Client: My target is ditrans,polycis-undecaprenyl-diphosphate synthase from Vibrio cholerae serotype O1: MQNLSLSQDVLPKHIAVIMDGNGRWAKAQGKPRVFGHKNGVAAVRKTISTSARLGIKAVTLFAFSSENWRRPEEEVGVLMELFMTVLSTEIKKLHKNNLRLRVIGDKSRFSERLQTKIAQAEQLTASNTGMVVNIAANYGGQWDILQATQALAEKVTQGELQPSDIDEDVFKQHLTMADLPDVDLLIRTSGECRISNFMLWQLAYAEMYFTPVFWPEFDENCLIEAVTWFVNRERRFGCTGEQVKALMEN

My starting design is a 63-residue minibinder: MSKLYKELMEIIEEYLEQGADMEEAEDAILDRAVELGPDDDESLKDVVDAIDEMQDEYEEDDN

Folding the sequences together gives this model.
Amino acid sequence: MQNLSLSQDVLPKHIAVIMDGNGRWAKAQGKPRVFGHKNGVAAVRKTISTSARLGIKAVTLFAFSSENWRRPEEEVGVLMELFMTVLSTEIKKLHKNNLRLRVIGDKSRFSERLQTKIAQAEQLTASNTGMVVNIAANYGGQWDILQATQALAEKVTQGELQPSDIDEDVFKQHLTMADLPDVDLLIRTSGECRISNFMLWQLAYAEMYFTPVFWPEFDENCLIEAVTWFVNRERRFGCTGEQVKALMEN
Amino acid sequence: MSKLYKELMEIIEEYLEQGADMEEAEDAILDRAVELGPDDDESLKDVVDAIDEMQDEYEEDDN
Repeated sequence: MQNLSLSQDVLPKHIAVIMDGNGRWAKAQGKPRVFGHKNGVAAVRKTISTSARLGIKAVTLFAFSSENWRRPEEEVGVLMELFMTVLSTEIKKLHKNNLRLRVIGDKSRFSERLQTKIAQAEQLTASNTGMVVNIAANYGGQWDILQATQALAEKVTQGELQPSDIDEDVFKQHLTMADLPDVDLLIRTSGECRISNFMLWQLAYAEMYFTPVFWPEFDENCLIEAVTWFVNRERRFGCTGEQVKALMEN
Repeated sequence: MSKLYKELMEIIEEYLEQGADMEEAEDAILDRAVELGPDDDESLKDVVDAIDEMQDEYEEDDN
């Protein structure tokens, strides 16, 4: 009989989530879109709490909206602004739990009020030592690669670096989240099976878990199920969701 | 201003006077917006603006 005891070391170190389905979930109930986004923020809170209690090192949450897909270059959609504005209240609670906040992406497209609130929350939590929570908003994987490329090109122009010095480690250092482990587990809700220009480099070796559950319904048990699936892909014997849940810290 | 925005601002005043925390006020604003049923971009902008103002007023008391 092989190892029947689990430790947090077998869990993913970095979980990324594409949070999809707020609008469809609300529409299915005959409710306005604000209802879906309110409940989507509750799912964020549950996912952060469960991940932190499992000892996960980083969680990256992609604030995806199909409406932004149609107007990505000119204007932040009002639904994205609403979601981030409501989420900013939950973000401030991270400090009380010793969590570290980072918001990645093009923040300049949000209102100045929201940008200020984000910066304040990042500064407040910067010295915390717990799990890193990344919120990817107005983020694109292609944008991340382009900005890293531009930063490296500037260093070469200034003589700080030669082209031949650019290897995998140097390139990674110029991407967002460079100081975090690569993503082990990617989760996407609402039944779509694609990346939608989320992280690219950071997902190179990620296991990909696609679920039909809409984001507002994604709870502790949903996350435990995804993590259990991840653990079982690398092990020769199965583990149960109850065994994974037992790893959660009080 | 719009009727929606004015209604949401009245909630903020009431909750501040009662000593409610920011989470309670935000939830009340969102619940009222759901009841009124706005779904166009202009109305959703009013909801964003009301939440921004609520957050600003709570943070002024902290500083």

What does the site look like?

Consultant: It is mostly helical, with nonpolar target residues such as F35, V78, L82 and V86 alongside basic R33, K38, K92, K93, R113 and K117. The binder meets it with helices 2 and 3 and the loop between them. Every structure and effect I describe comes from computed predictions, with nothing measured.

Client: The first trial makes binder substitutions M22→T, E23→Y, I51→Y and D52→Y. Which binds more strongly, this or the start?

Consultant: The start, by a wide predicted margin. In it, E23 and D52 form salt bridges with target K93 and K117, I51 rests on target T85, and M22 grazes target T89. The variant cannot be placed reliably, so no single substitution takes the blame.

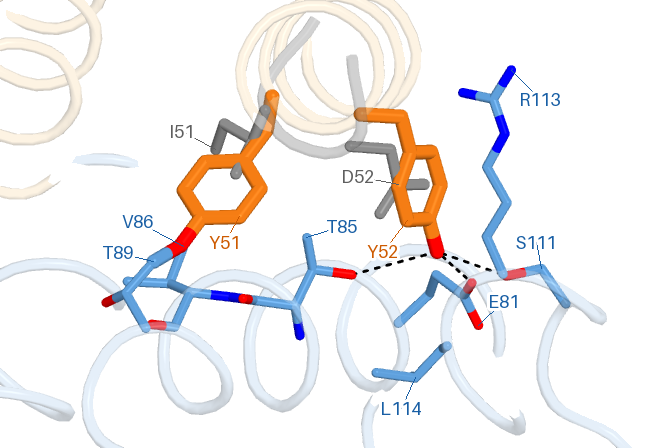
Binder D52→Y and I51→Y near target T85 and R113, with old side chains gray, new ones orange and target residues blue. In every panel, a dashed line is a polar contact in that particular model; the text goes by what most predictions agree on, which may be fewer bonds.

Client: D39→Q, D41→Q and V48→F: keep or toss?

Consultant: Toss; predicted binding worsens sharply. Binder D39 and D41 both pair with target R33, while V48 lies against target E81 and L82. Lost charge or added bulk could be responsible, but the new pose is too uncertain to say.

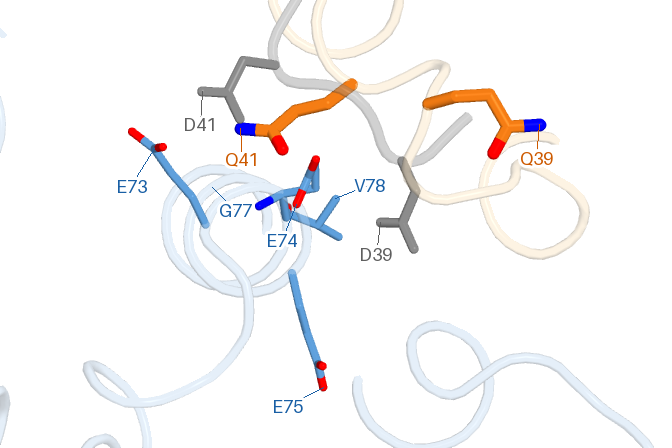
Binder D41→Q and D39→Q near target E74, E75 and V78, with the old binder laid onto the new pose.

Client: How does E53→F alter recognition of the target?

Consultant: Predicted recognition is essentially unchanged. This helix 3 position gives up its salt bridge to target R113, and phenylalanine finds no steady partner. Binder D52 picks up a bridge to that arginine, which may compensate.

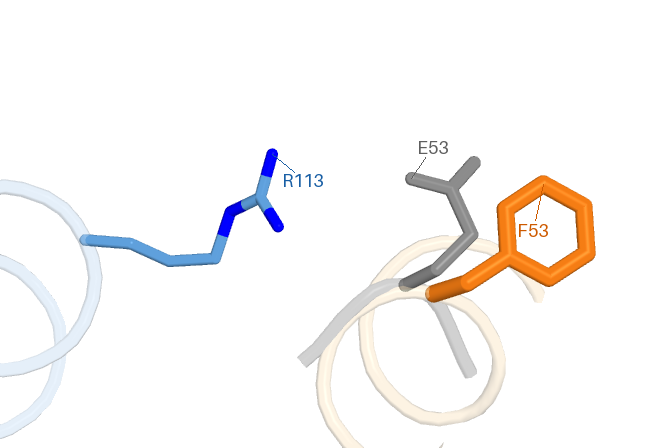
Binder E53→F beside target R113.

Client: Does S2→T strengthen the binder's hold?

Consultant: No, modelled binding stays roughly where it is. Neither side chain makes steady target contact from this position near the binder's N-terminus.

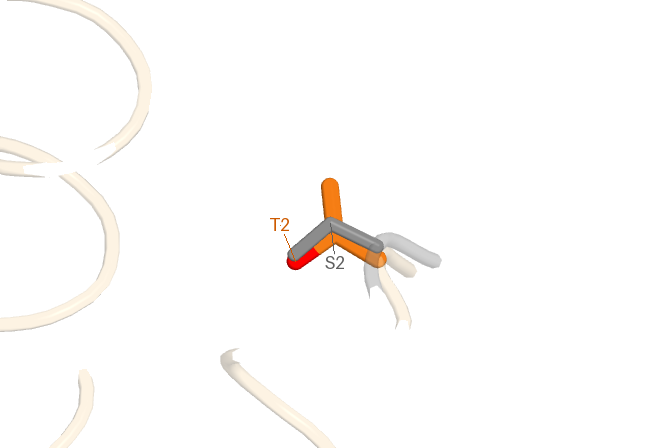
Binder S2→T, with no target residue close enough to draw.

Client: How do G37→F, E53→D and Q55→Y rank against the current lead?

Consultant: The current lead, still the start, is predicted to bind far more strongly. Its Q55 hydrogen-bonds to target S88, T89, K117 and the T85 backbone, a network tyrosine may be unable to reproduce. But G37, near target P32, and E53, paired with target R113, change too, and no dependable pose emerges.

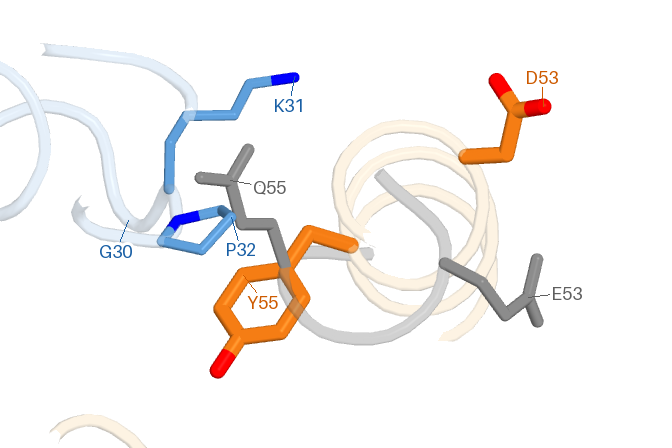
Binder Q55→Y and E53→D near target G30, K31 and P32, with the old binder superimposed on the new pose.

Client: Should I keep V34→I, G37→F and P38→V?

Consultant: Toss them; computed binding worsens. Binder I34 retains valine's contacts with target P32 and F35. In the loop, F37 now presses against target K31 and P32, while V38 stays peripheral. Elsewhere, binder D41 and L44 lose target V78. Replacing glycine and proline may reshape the loop and unsettle neighbouring packing.

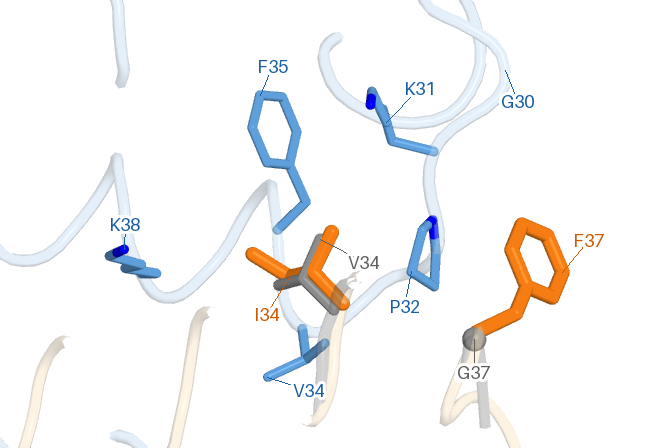
Binder V34→I and G37→F near target K31, P32 and F35.

Client: What do E23→W, L30→W, K45→W and D52→Y do to recognition?

Consultant: It is predicted to become far worse. The rings all find contacts: W23 with target T89, E90 and K93, W30 with target V34, K38 and V86, W45 around target V78, and Y52 around target R113. However, the salt bridges from positions 23 and 52 disappear, and binder V34 and D39 lose packing against target P32. So much bulk may disturb the overall fit.

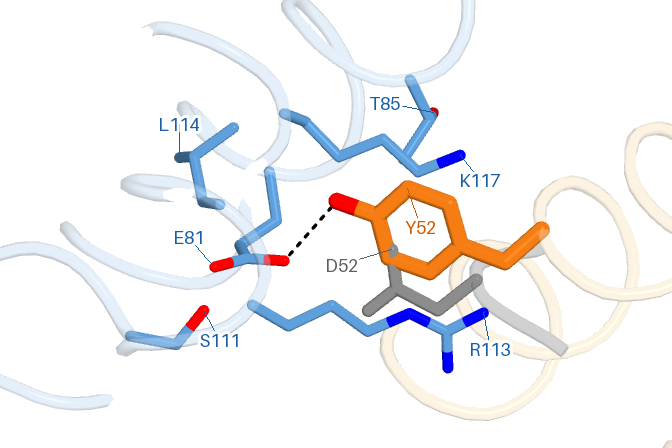
Binder D52→Y among target E81, T85, R113 and K117.

Client: Does D39→W tighten the hold?

Consultant: No, predicted binding gets far weaker. In the binder's loop, D39 grips target R33 through a salt bridge and backbone hydrogen bonds. Tryptophan lies against target P32 and V34 but loses that grip. As the only substitution here, it suggests that a small acidic residue anchors this loop.

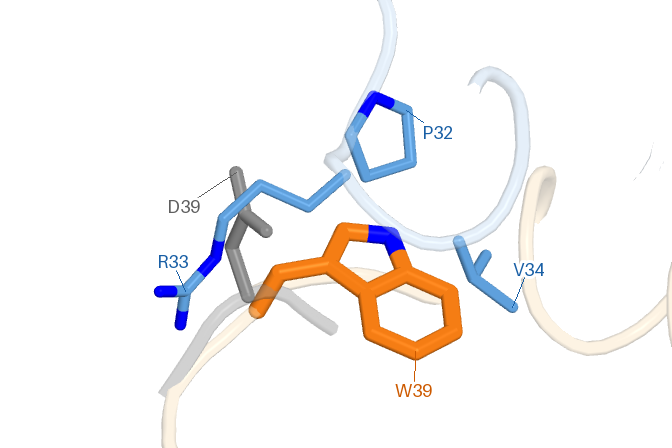
Binder D39→W beside target P32, R33 and V34.

Client: Which is stronger, the current lead or a variant with D27→E, L30→Q, D31→Y and E59→D?

Consultant: The current lead is expected to be much stronger. Its L30 nestles against target K38 and V86, D31 pairs with that lysine, D27 skims it, and E59 pairs with target K92. Making L30 polar could cost nonpolar packing, though the variant has no trustworthy pose to check.

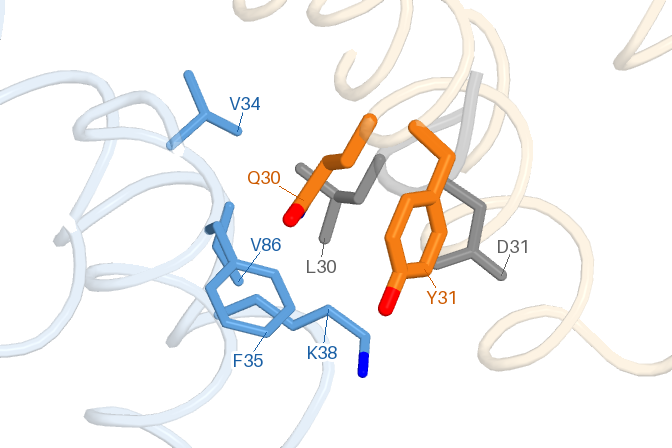
Binder L30→Q and D31→Y near target F35, K38 and V86.

Client: V48→I, D52→N and N63→Q: keep or toss?

Consultant: Either; predicted binding is about the same, so the start stays. Binder I48 touches target E81 and L82 as valine does. N52 loses the salt bridge to target K117 but hydrogen-bonds to target R113, perhaps an even trade. Position 63 has no steady contact either way.

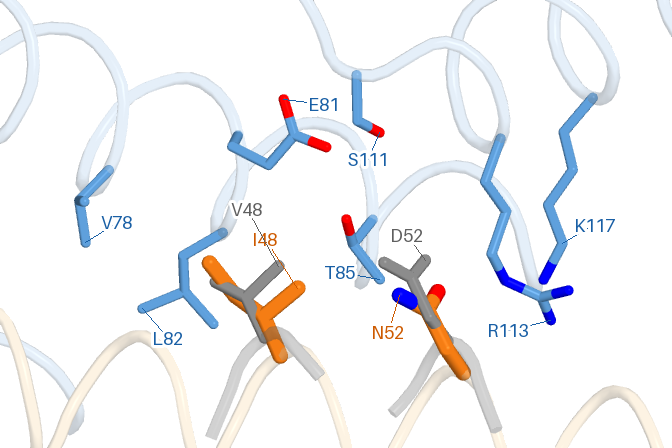
Binder D52→N and V48→I near target E81, L82, R113 and K117.

Client: How does recognition respond to A33→Q, G37→L, D39→Q and D41→S?

Consultant: It falls steeply in the prediction, leaving no reliable pose. Binder A33 and G37 only brush the target, whereas D39 and D41 supply the charges facing target R33. That fits the importance of D39, without isolating it.

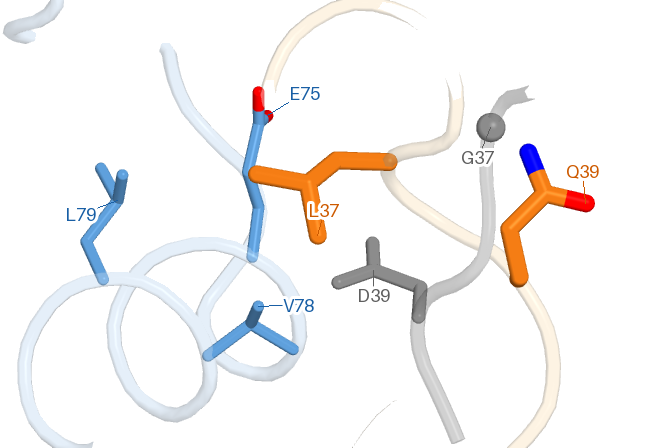
Binder D39→Q and G37→L near target E75, V78 and L79, with the old binder overlaid on the new pose.

Client: Does V48→I alone strengthen binding?

Consultant: No, computed binding hardly moves. Both side chains sit on helix 3 against target E81 and L82, so the extra carbon seems tolerated without adding much.

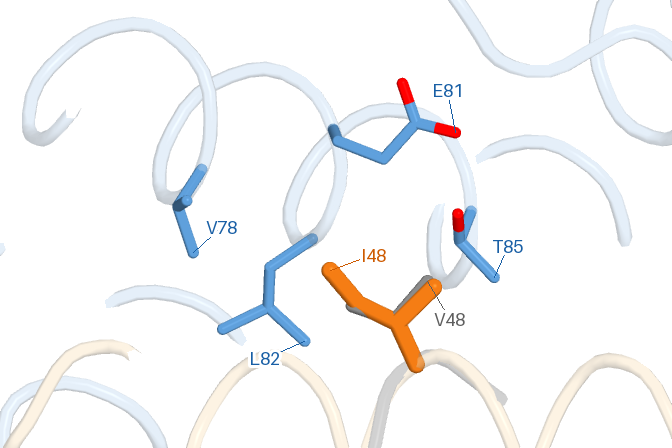
Binder V48→I beside target E81 and L82.

Client: Where do E26→Q, D27→S, D31→N and V34→I rank against the current lead?

Consultant: This helix 2 variant is predicted to bind slightly more strongly and becomes the current lead. Q26 keeps the hydrogen bond to target T89 and adds one to the target's V86 backbone. I34 reaches target V34 as well as P32 and F35. N31 loses the salt bridge to target K38, which position 27 still only grazes. The new contacts may outweigh that loss, but the credit belongs to the group.

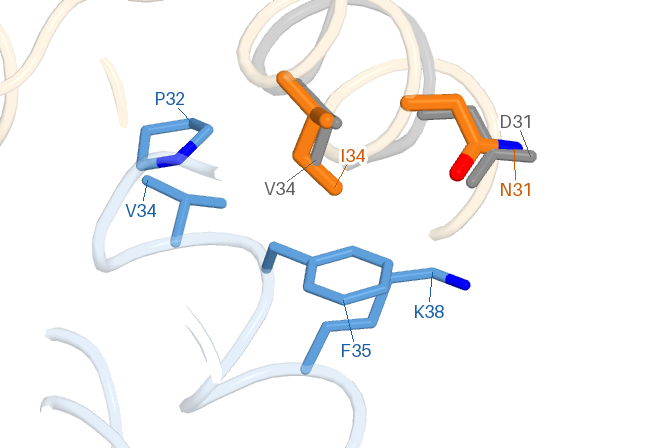
Binder V34→I and D31→N near target P32, V34, F35 and K38.

Client: Are D52→N, E53→F and Q55→H worth keeping?

Consultant: They make little predicted difference and are not carried forward. N52 swaps a salt bridge for hydrogen bonds to target R113 and K117, and F53 lets go of that arginine. H55 loses the bonds to target T85 and S88, but keeps one to K117 and touches T89. Glutamine is apparently not the only workable residue there.

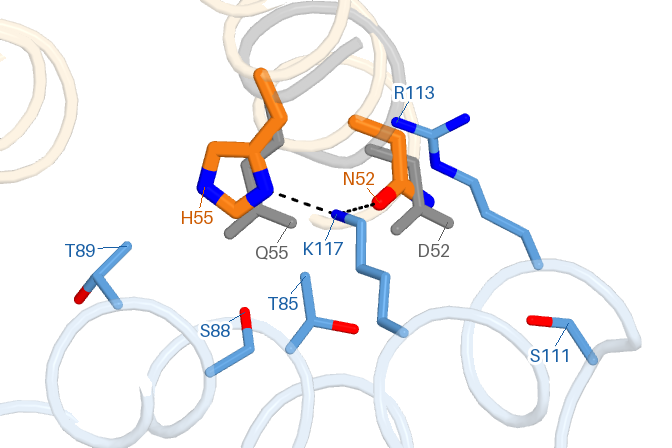
Binder Q55→H and D52→N near target T89, R113 and K117.

Client: How do K6→R, V48→I and N63→Q affect recognition?

Consultant: Modelled recognition is about the same, and the current lead stands. Binder positions 6 and 63 have no steady target contact before or after, and I48 again meets target E81 and L82.

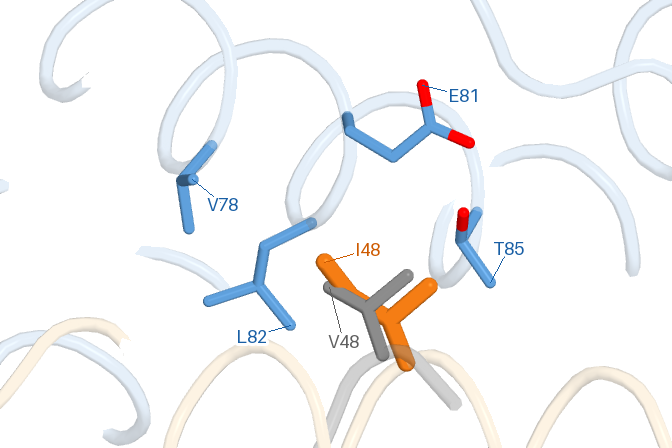
Binder V48→I among target V78, E81, L82 and T85.

Client: Does D52→E strengthen the hold?

Consultant: Yes, predicted binding improves slightly, and E52 joins the current lead. Its salt bridge moves from target K117 to R113, and it gains a hydrogen bond to target S111. Glutamate's longer reach probably allows this, though it also brings the charge near acidic target E81.

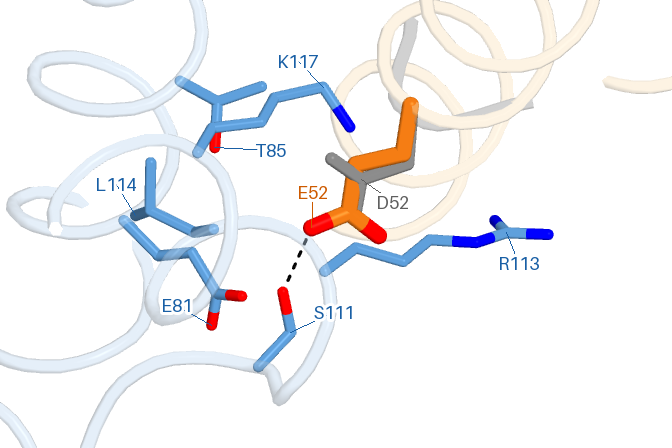
Binder D52→E among target E81, S111, R113 and K117.

Client: Rank E10→S, Q26→E and V48→I against the current lead.

Consultant: They look equivalent in predicted strength, so nothing is adopted. Restoring binder E26 loses the bond to the target's V86 backbone but keeps the one to T89, suggesting the backbone bond is not decisive. I48 keeps the same partners, and position 10 stays out of the interface.

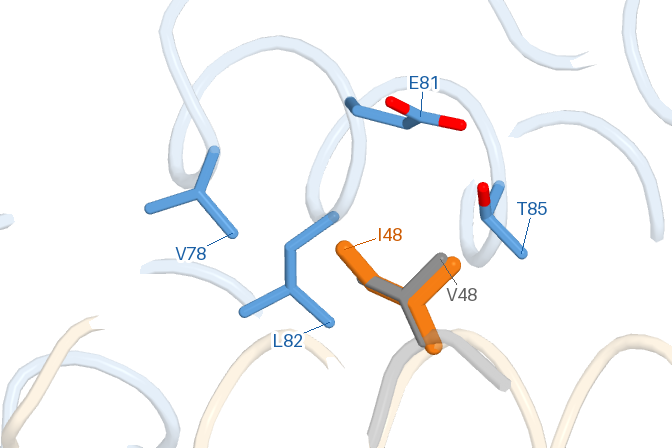
Binder V48→I near target E81, L82 and T85.

Client: Y15→A, E23→Y and V48→I: keep or toss?

Consultant: Keep all three; computed binding improves slightly. Y23 lies against target T89 and K93, giving up a salt bridge to that lysine but removing a negative charge near target E90. That relief may help, although the trial does not isolate it, and the same tyrosine features in the much weaker first variant. Position 15 makes no steady contact, and I48 packs as valine does.

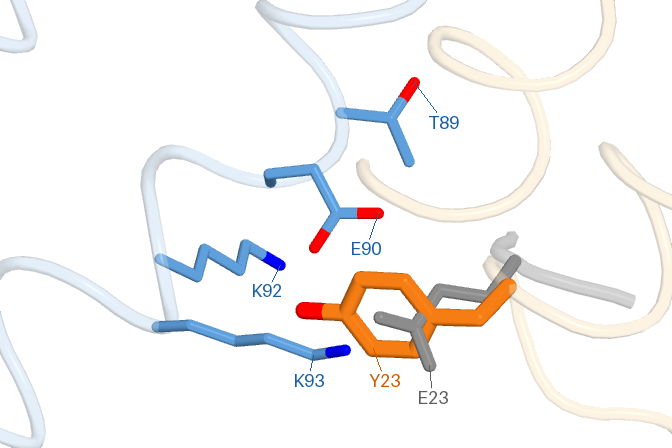
Binder E23→Y near target T89, E90 and K93.

Client: How do M22→I, P38→V and E53→Y alter recognition?

Consultant: Predicted recognition improves, making this the current lead. I22 keeps methionine's contact with target T89 but drops K92, V38 just brushes target P32 and V34, and position 53 has no steady partner before or after. Some loop and helix 3 bonds to target R33 even disappear. The contacts do not explain this gain.

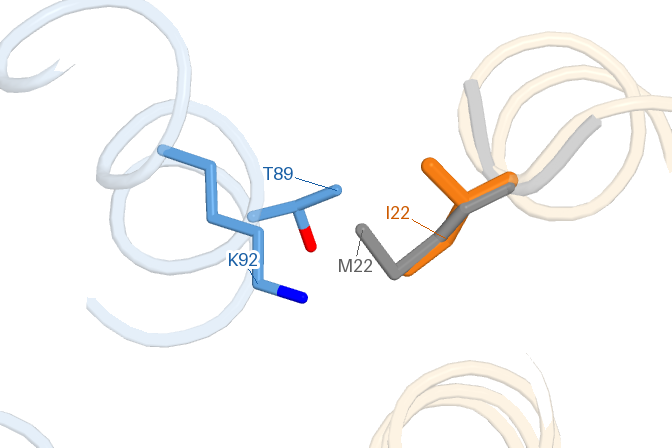
Binder M22→I beside target T89 and K92.

Client: Which design is best overall?

Consultant: That last one: MSKLYKELMEIIEEALEQGADIYEAQSAILNRAIELGVDDDESLKDVIDAIEYMQDEYEEDDN

It carries Y15→A, M22→I, E23→Y, E26→Q, D27→S, D31→N, V34→I, P38→V, V48→I, D52→E and E53→Y. Its interface is modelled with confidence, and it is predicted to bind far better than the start.

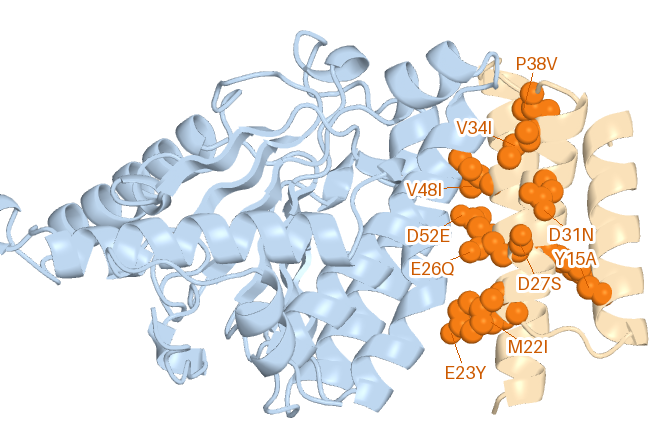
The final complex, with the target pale blue, the binder pale orange and side chains that differ from the start as orange spheres.

Client: So what does this target want from a binder?

Consultant: The predictions favor a small acid at binder position 39, facing target R33; every trial replacing it fares far worse. They also favor medium-sized nonpolar side chains along the helices: L30 against target K38 and V86, I34 against target P32 and F35, L44 against target V78 and L79, valine or isoleucine at 48 against target L82, and I51 against target T85. Most of that rests on modelled contacts rather than single substitutions.

Around this core, they favor hydrogen-bonding residues at binder 26 and 55, near target T89, and slightly prefer glutamate to aspartate at 52, beside target R113. In the best design, I22 and Y23 cover target T89, while acidic D56, E59 and D62 meet target R113, K117 and K92. Binder position 53 is permissive.

The predictions argue against stripping charge from the loop or crowding the interface with several large aromatics at once. Replacing binder G37 or L30 also looks risky, though both change only alongside other substitutions.